A binder for this site on a bacterial corrinoid adenosyltransferase has to satisfy two kinds of chemistry at once. Helices present hydrophobic side chains among charged ones, while the neighbouring loops, one rich in lysine, offer backbone groups that need hydrogen-bond partners. Every structure and binding outcome described here is predicted; none is measured.

Target sequence: MKLFNKKGDEGYTSMLYGQRIRKSDPRPETYGTLDEANSTLGFARALSRNERVKEIIYKVQEMLFVIGGELATDPKDYGKLKKKIEEEDIQELQNLIEEMEDKIKLPKSFIIPGTSLASASLDMARTIIRRGERRAVGLKEDNILLNDKILAYLNRSADLIFTLARYEESPDGGDI

Starting 68-residue minibinder: MKAWKLPASSMDNPIDSINNAEELDPDDAEDAEDVLARFEGVSIIPLAESDDYDFYLVGPDTLVIVEK

Predicted starting complex, target first:
Amino acid sequence: MKLFNKKGDEGYTSMLYGQRIRKSDPRPETYGTLDEANSTLGFARALSRNERVKEIIYKVQEMLFVIGGELATDPKDYGKLKKKIEEEDIQELQNLIEEMEDKIKLPKSFIIPGTSLASASLDMARTIIRRGERRAVGLKEDNILLNDKILAYLNRSADLIFTLARYEESPDGGDI
Amino acid sequence: MKAWKLPASSMDNPIDSINNAEELDPDDAEDAEDVLARFEGVSIIPLAESDDYDFYLVGPDTLVIVEK
């Protein structure tokens, strides 16, 4: 039976600790969206030619996986998680935004994504993160979001990714 | 002791994937710290535990599972 698993054929999936839930449950919808964002950030990281941008993307990807693990954990098992999003993680994003803004002049007007492959993929990841944030707000409204700091993290990470995309377009920040 | 490496690409139960995971070399490993030492220069985040396993995120793309 373990050689191959047909359990997904019935529209159910396993949470982190083995609980079965419907694939249409808002929790797998939310962490599935964040998995999509993570994959898109991986694409952007592969395209970026700036080592600092790659390092920052890498950190966001790690924390998106941490968030996915929190969202994929039933309340009774939540205490078994060793890493959860904390205020320190949010402050780190703010510090990174400030670092990168010091190196660029942010636009005052509407931005059309597409200047480079790296910046375009970062802008795509940003929009997916924002969709994941909307999903997570829905979890809070349903009283099934166990850590409200996830919302602040997702919101701030979208701002950071916007800044990184602009940095990749800058003559001083990235190769075009 | 036993340890495994697999992609950090699924938010589903990673134990379900352990049978298909790359087994890490257990030769000199006495504990999780010995297993994890091979990942120098890479972020290591202790993610979670269960009765039988400890779970680590190694960089953004690798999950390492260590049997207790």

At the outset, the binder's first helix lies against target Y31, L16 and F65, and its second strand pairs with the target backbone at K80, K82 and K83. Mutations are always in the binder, and each step is compared with the parent sequence, the best design up to that point.

The first step combines D12→E, N13→S and S43→P. In the first helix, D12 hydrogen-bonds to target T13 and N13 rests against target L16, while S43, in a loop, hydrogen-bonds to target E62. Predicted affinity falls, and the variant cannot be placed reliably. Proline has no hydroxyl to offer E62 and glutamate reaches further than aspartate, so either hydrogen bond may suffer.

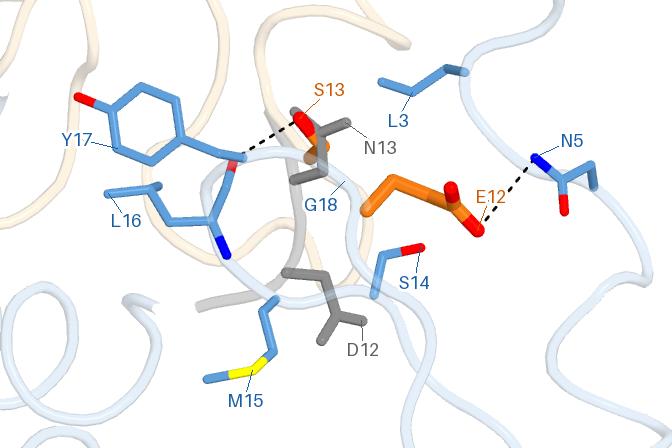
N13→S and D12→E near target S14, M15, L16 and Y17, with old side chains in gray, new ones in orange and target residues in blue. Each close-up shows one of several predicted models, with close polar atoms joined by dashes; the description keeps to bonds found in a majority of the models.

Next come P14→Y, E49→R and D54→T. P14 touches target L16 and D54 grazes target K82. E49, on the second strand, forms a salt bridge with K82 and backbone hydrogen bonds to target Y17 and K80. The mutations are predicted to diminish binding sharply, leaving no dependable arrangement. Charge is a plausible cause, since arginine puts a cation beside the lysines.

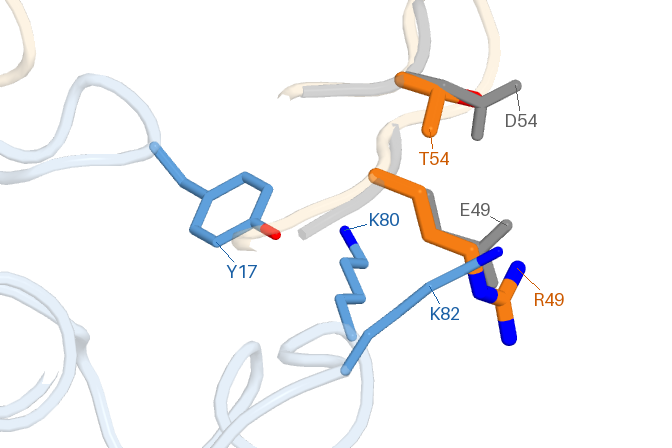
E49→R and D54→T laid onto the parent's pose, with target Y17, K80 and K82.

I45→E and P46→F alter the start of that strand, where I45 lies against target E62 and K83, and P46 brushes target K82 and K83. Predicted affinity drops steeply and the binder's position becomes uncertain. A carboxylate beside E62 would be repelled, and losing proline may loosen the strand.

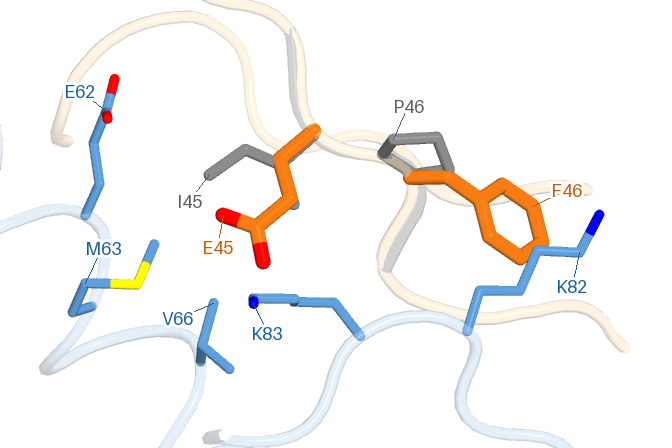
I45→E and P46→F laid onto the parent's pose, near target E62, V66, K82 and K83.

S9→A changes a loop residue that skims target D35 and F65, and A48→P a strand residue in contact with target L81. Together they are predicted to destabilize the complex severely, and no clear pose emerges. Proline is the likelier culprit, because it lacks an amide hydrogen and would constrain the backbone in the middle of the paired segment.

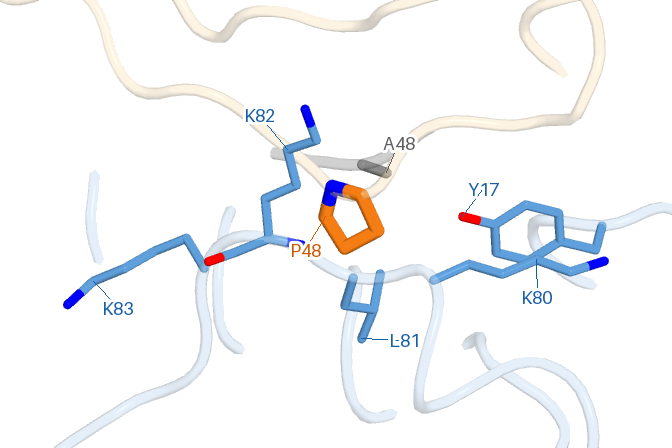
A48→P laid onto the parent's pose, beside target Y17 and K80 through K83.

The following step pairs L47→K with L63→S. L47 leans on target F65 while its backbone bonds to target K82 and K83; L63, in the fourth strand, has no persistent partner on the target. Predicted affinity falls a long way, with no trustworthy placement. Lysine would bring charge to a hydrophobic patch, and serine could weaken the binder's own fold.

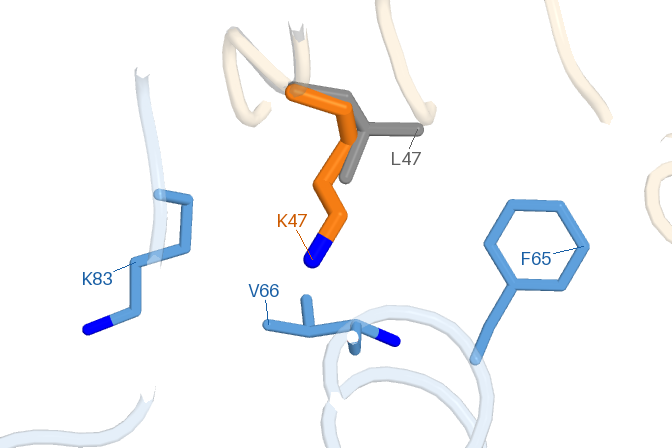
L47→K laid onto the parent's pose, with target F65, V66 and K83.

Back in the first helix, D12→T replaces the partner of target T13, and D16→R a residue just within reach of target S14. The pair is predicted to diminish binding, and the pose is again unreliable. Losing the T13 hydrogen bond could contribute, as could placing a β-branched residue in a helix.

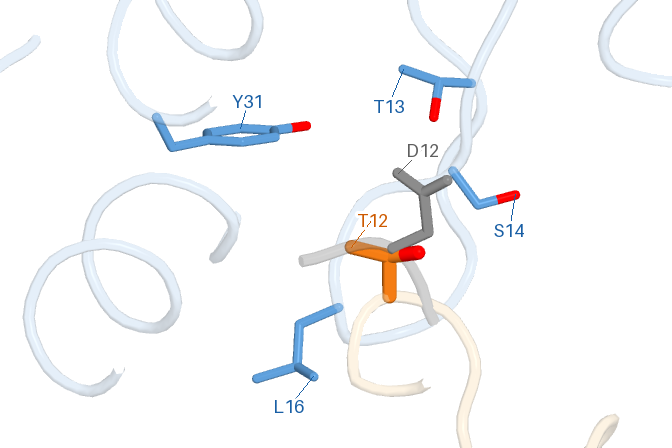
D12→T beside target T13, S14, L16 and Y31.

S43→D, A48→F and L57→P act on residues that meet target E62, target L81, and target E62 and F65, respectively. Predicted affinity falls heavily, without a credible pose. Each could do harm: aspartate faces another acid, phenylalanine needs far more room than alanine, and proline interrupts the third strand.

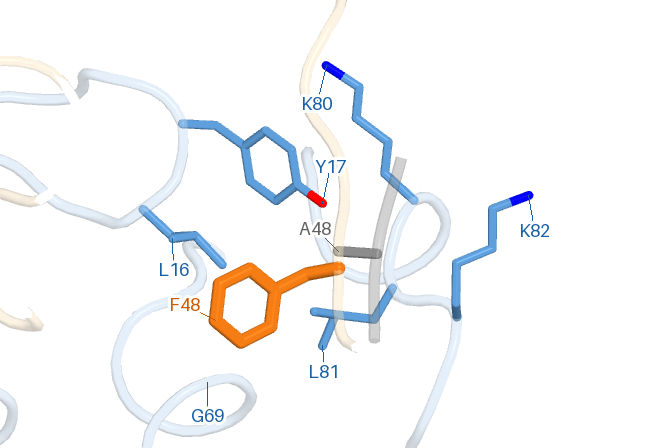
A48→F among target L16, Y17, K80, L81 and K82.

Another step joins S9→Y, S43→A, E49→D and D54→P. S9 and D54 make only glancing contacts, whereas S43 bonds to target E62 and E49 ion-pairs with target K82. The set is predicted to destabilize the complex greatly, and the binder finds no well-defined position. Aspartate keeps the charge but may be too short, although the lost hydroxyl or the new proline could matter as much.

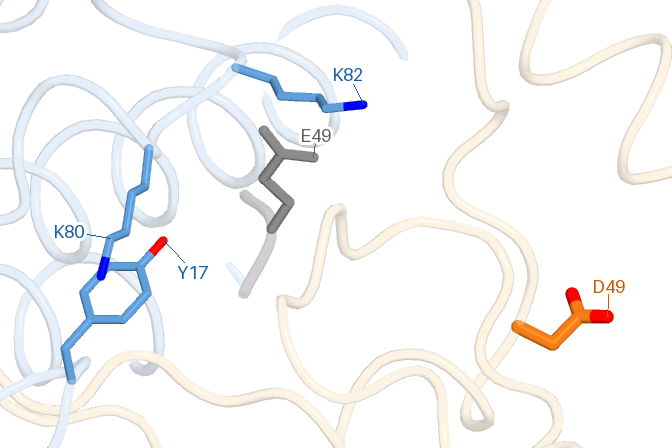
E49→D laid onto the parent's pose, with target Y17, K80 and K82.

N13→Y and L47→F put aromatic rings in place of residues that touch target L16 and F65, respectively. Predicted affinity rises, and this becomes the parent sequence. Y13 lies against target L3 and F4 and hydrogen-bonds to the L3 backbone. F47 keeps the strand pairing and spreads across target L16, F65, V66 and G69, a glycine that leaves room for a ring. More buried hydrophobic surface probably helps, though neither mutation can be credited separately.

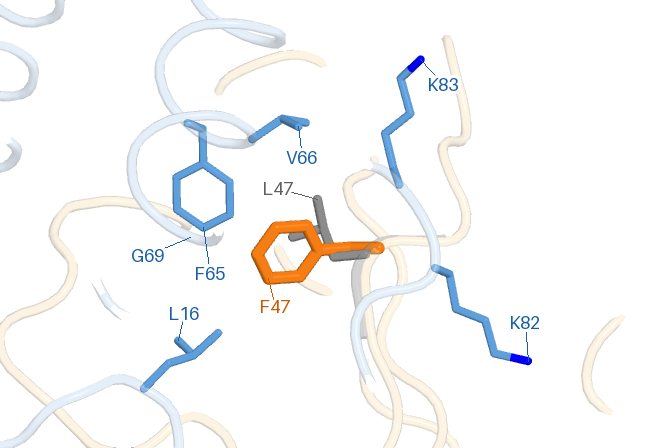
L47→F amid target L16, F65, V66, G69, K82 and K83.

I18→L in the first helix and V58→A in the third strand change residues with no lasting hold on the target. They are predicted to boost binding, and both are carried forward. Neither new residue engages the target, so the contacts do not explain the gain. Leucine's greater preference for helices may play a part.

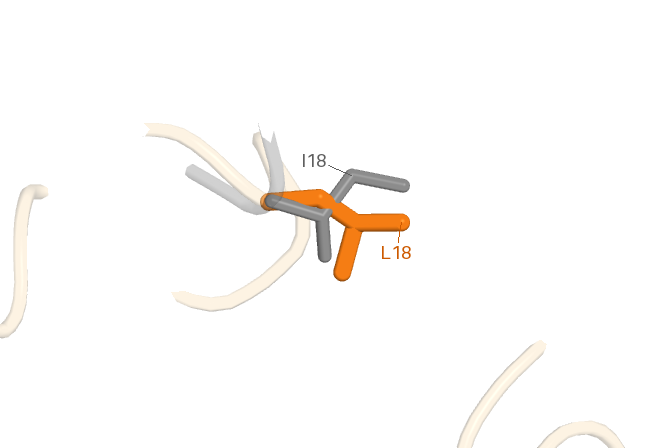
I18→L, with no target residue near enough to be drawn.

Then come K5→V, A8→F and P14→M. K5 has no regular target partner, loop residue A8 touches target F65, and P14 now sits against target Y17 and G18. The trio is predicted to stabilize the complex and joins the parent sequence. The pose shifts: F8 and M14 both meet F65, F47 leaves it, and binder M11 gains a backbone hydrogen bond to target D35. Binder I15 gives up its backbone bond to target L16 and contacts target M15. Enclosing the F65 ring in larger hydrophobic groups is a reasonable explanation, but the whole interface has adjusted.

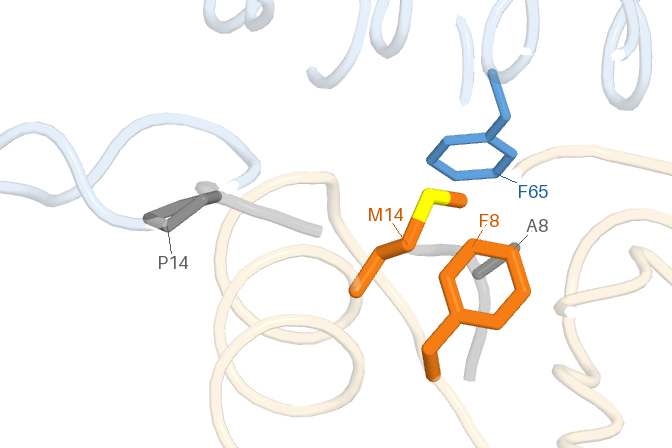
P14→M and A8→F around target F65, with the old binder laid onto the new pose.

N19→R is tried with F47→L. In this pose, N19 of the first helix hydrogen-bonds to the backbone of target M15 and Y17, and F47 covers target L16 and G69. Predicted affinity plunges. R19 lies against target S14 and G18 without those hydrogen bonds, while L47 keeps the strand pairing and turns to target V66. A short amide suits a close approach to backbone, which arginine probably cannot reproduce.

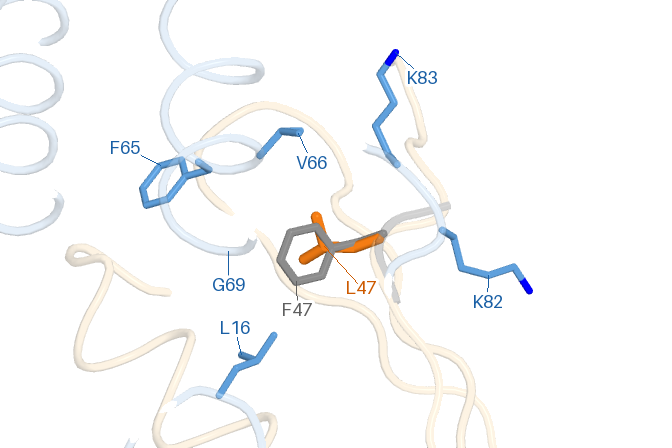
F47→L with target L16, F65, V66, G69, K82 and K83.

A48→V and L57→V introduce β-branching where A48 meets target L81 and L57 lightly contacts target E62, F65 and V66. The predicted result is a large loss of affinity. V48 still touches L81, but V57 has no consistent contact, binder P46 loses its backbone bond to target K83, and binder M14 leaves F65. Even modest changes of shape here seem able to disturb the strand's seating.

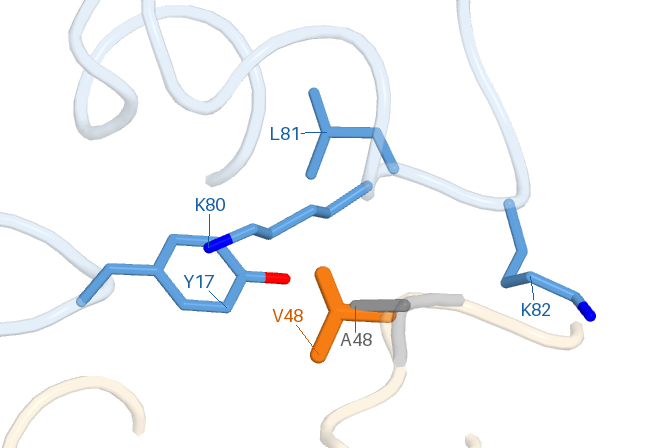
A48→V beside target Y17, K80, L81 and K82.

The next step makes M11→I, I15→Q, P46→E and P60→G. M11 spans target Y31, D35, F65 and G68, and I15 touches target S14, M15, L16 and Y31. P46 bonds to the target K83 backbone, and loop residue P60 rests on target Y58, Q61, E62 and F65. These mutations are predicted to diminish binding drastically. I11 retains its partners and Q15 makes hydrogen bonds to S14 and Y31, but the K83 bond disappears, G60 hardly reaches the target, and binder N19 loses its hydrogen bonds. The new polar contacts apparently cannot repay these losses, and removing the prolines may add costly flexibility.

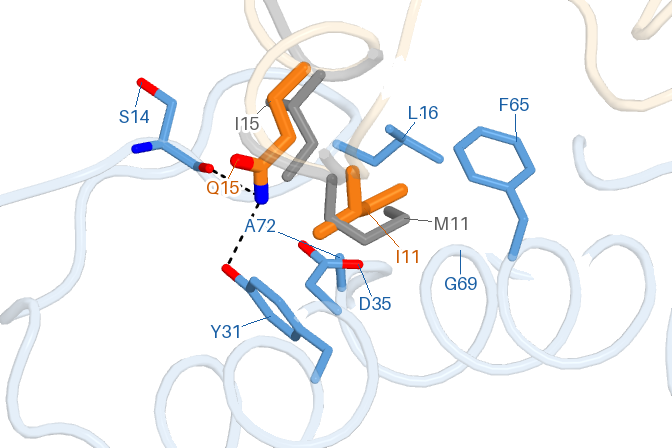
M11→I and I15→Q near target S14, L16, Y31, D35 and F65.

L18→I is combined with F47→L. L18 by now touches target L16 and Y17, and F47 still covers target L16 and G69. Predicted affinity is essentially unchanged, and the parent sequence stays. I18 keeps only L16, while L47 again meets target V66 with its backbone bonds intact. Leucine therefore appears adequate at 47, which points to N19→R as the main cause of the earlier drop, unless I18 is compensating here.

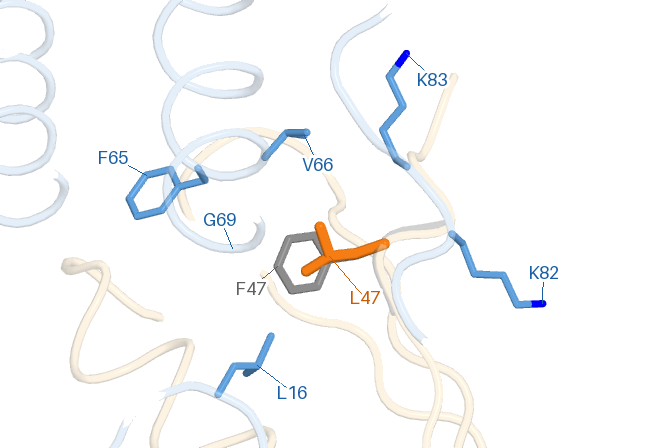
F47→L among target L16, V66, G69, K82 and K83.

Y13→H, F47→D and L57→F replace, in turn, a contact with target F4, the ring over target L16 and G69, and a marginal contact around target F65. They are predicted to destabilize the complex substantially. H13 touches target L3, and F57 finds no stable partner. D47 keeps its backbone bonds but abandons L16 and G69, and binder I45 and P46 lose contacts with target K83. As with lysine earlier, a charge at 47 seems ill suited to this hydrophobic surface.

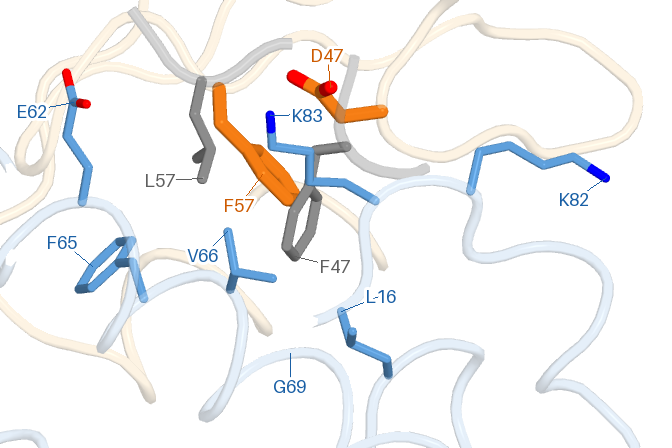
F47→D and L57→F near target L16, E62, F65, V66 and G69.

F8→L, S10→Q and D12→P cluster at the entrance to the first helix. F8 contacts target F65, S10 grazes target D35 and F65, and D12 now only skims target T13, Y31 and D35. Predicted affinity falls markedly. L8 still reaches F65, but Q10 and P12 make no sustained contact, and the backbone bonds from binder M11 to D35 and binder P46 to target K83 are lost. Altered geometry at the start of the helix may be responsible.

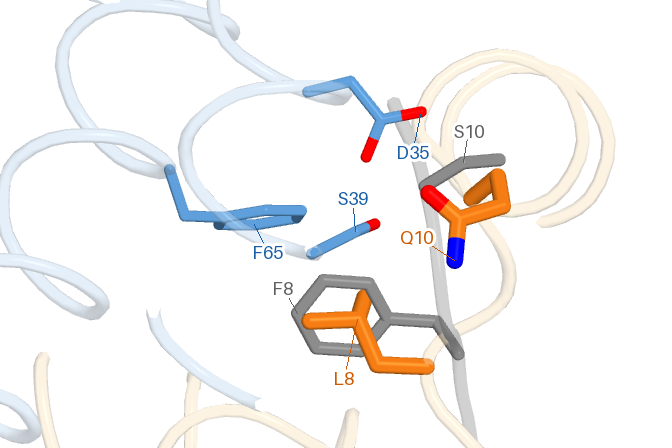
F8→L and S10→Q with target D35, S39 and F65.

M1→R, L6→V, Y13→S and M14→L come together. Binder M1 has no settled target contact, L6 brushes the target's own M1, Y13 touches target F4, and M14 lies on target F65. The combination is predicted to boost binding and is kept. R1 stays free, V6 remains marginal, S13 lets go of F4, and L14 only skims F65. The contacts do not account for the improvement, but they suggest that the tyrosine at 13 is dispensable in this pose.

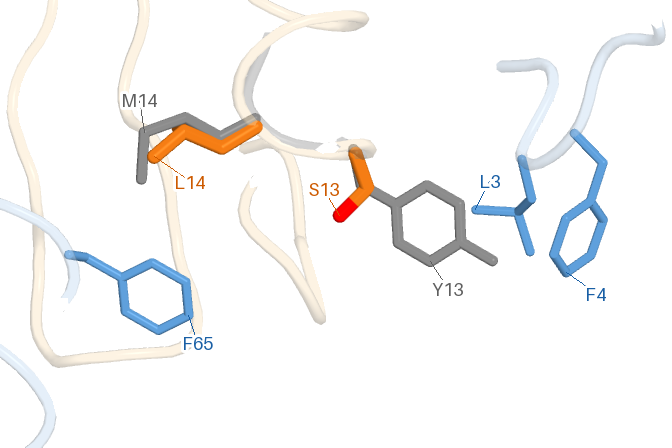
M14→L and Y13→S near target L3, F4 and F65.

That variant is the best of the run, with a confidently modelled interface and a predicted affinity far above that of the starting design.

Final sequence: RKAWVVPFSSMDSLIDSLNNAEELDPDDAEDAEDVLARFEGVSIIPFAESDDYDFYLAGPDTLVIVEK

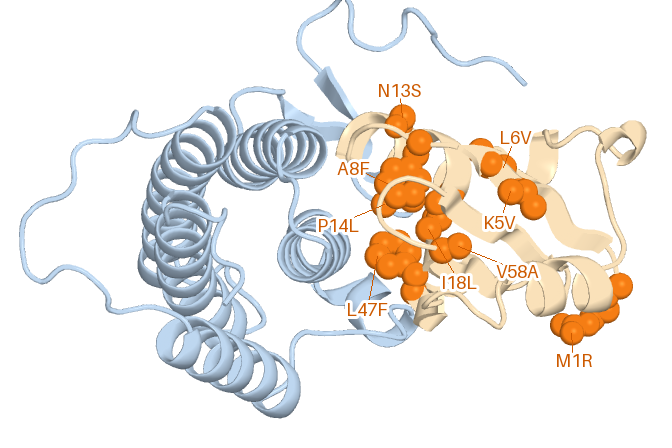
The whole final complex, with the target in pale blue, the binder in pale orange and side chains that differ from the start as orange spheres.

The predictions favor a binder that surrounds target F65 with hydrophobic groups, here F8, M11 and P60, with M11 also reaching target Y31 and bonding through its backbone to target D35. Nonpolar side chains at 15 and 18 cover the target loop around L16 and Y17, and the short amide of N19 bonds to its backbone. On the other side, binder residues 46 to 49 pair with the target backbone between K80 and K83. That strand does best in the models with a hydrophobic residue at 45, proline at 46, phenylalanine or leucine at 47, a small alanine at 48 and glutamate at 49 beside the lysines.

The predictions disfavor charge at 47, acids facing target E62, arginine at 19 or 49, and bulk or proline at 48. Variants that replace binder D12, S43, L57 or P60 also fare worse. Because every step changes several residues, these preferences are inferences, firmest where different substitutions point the same way.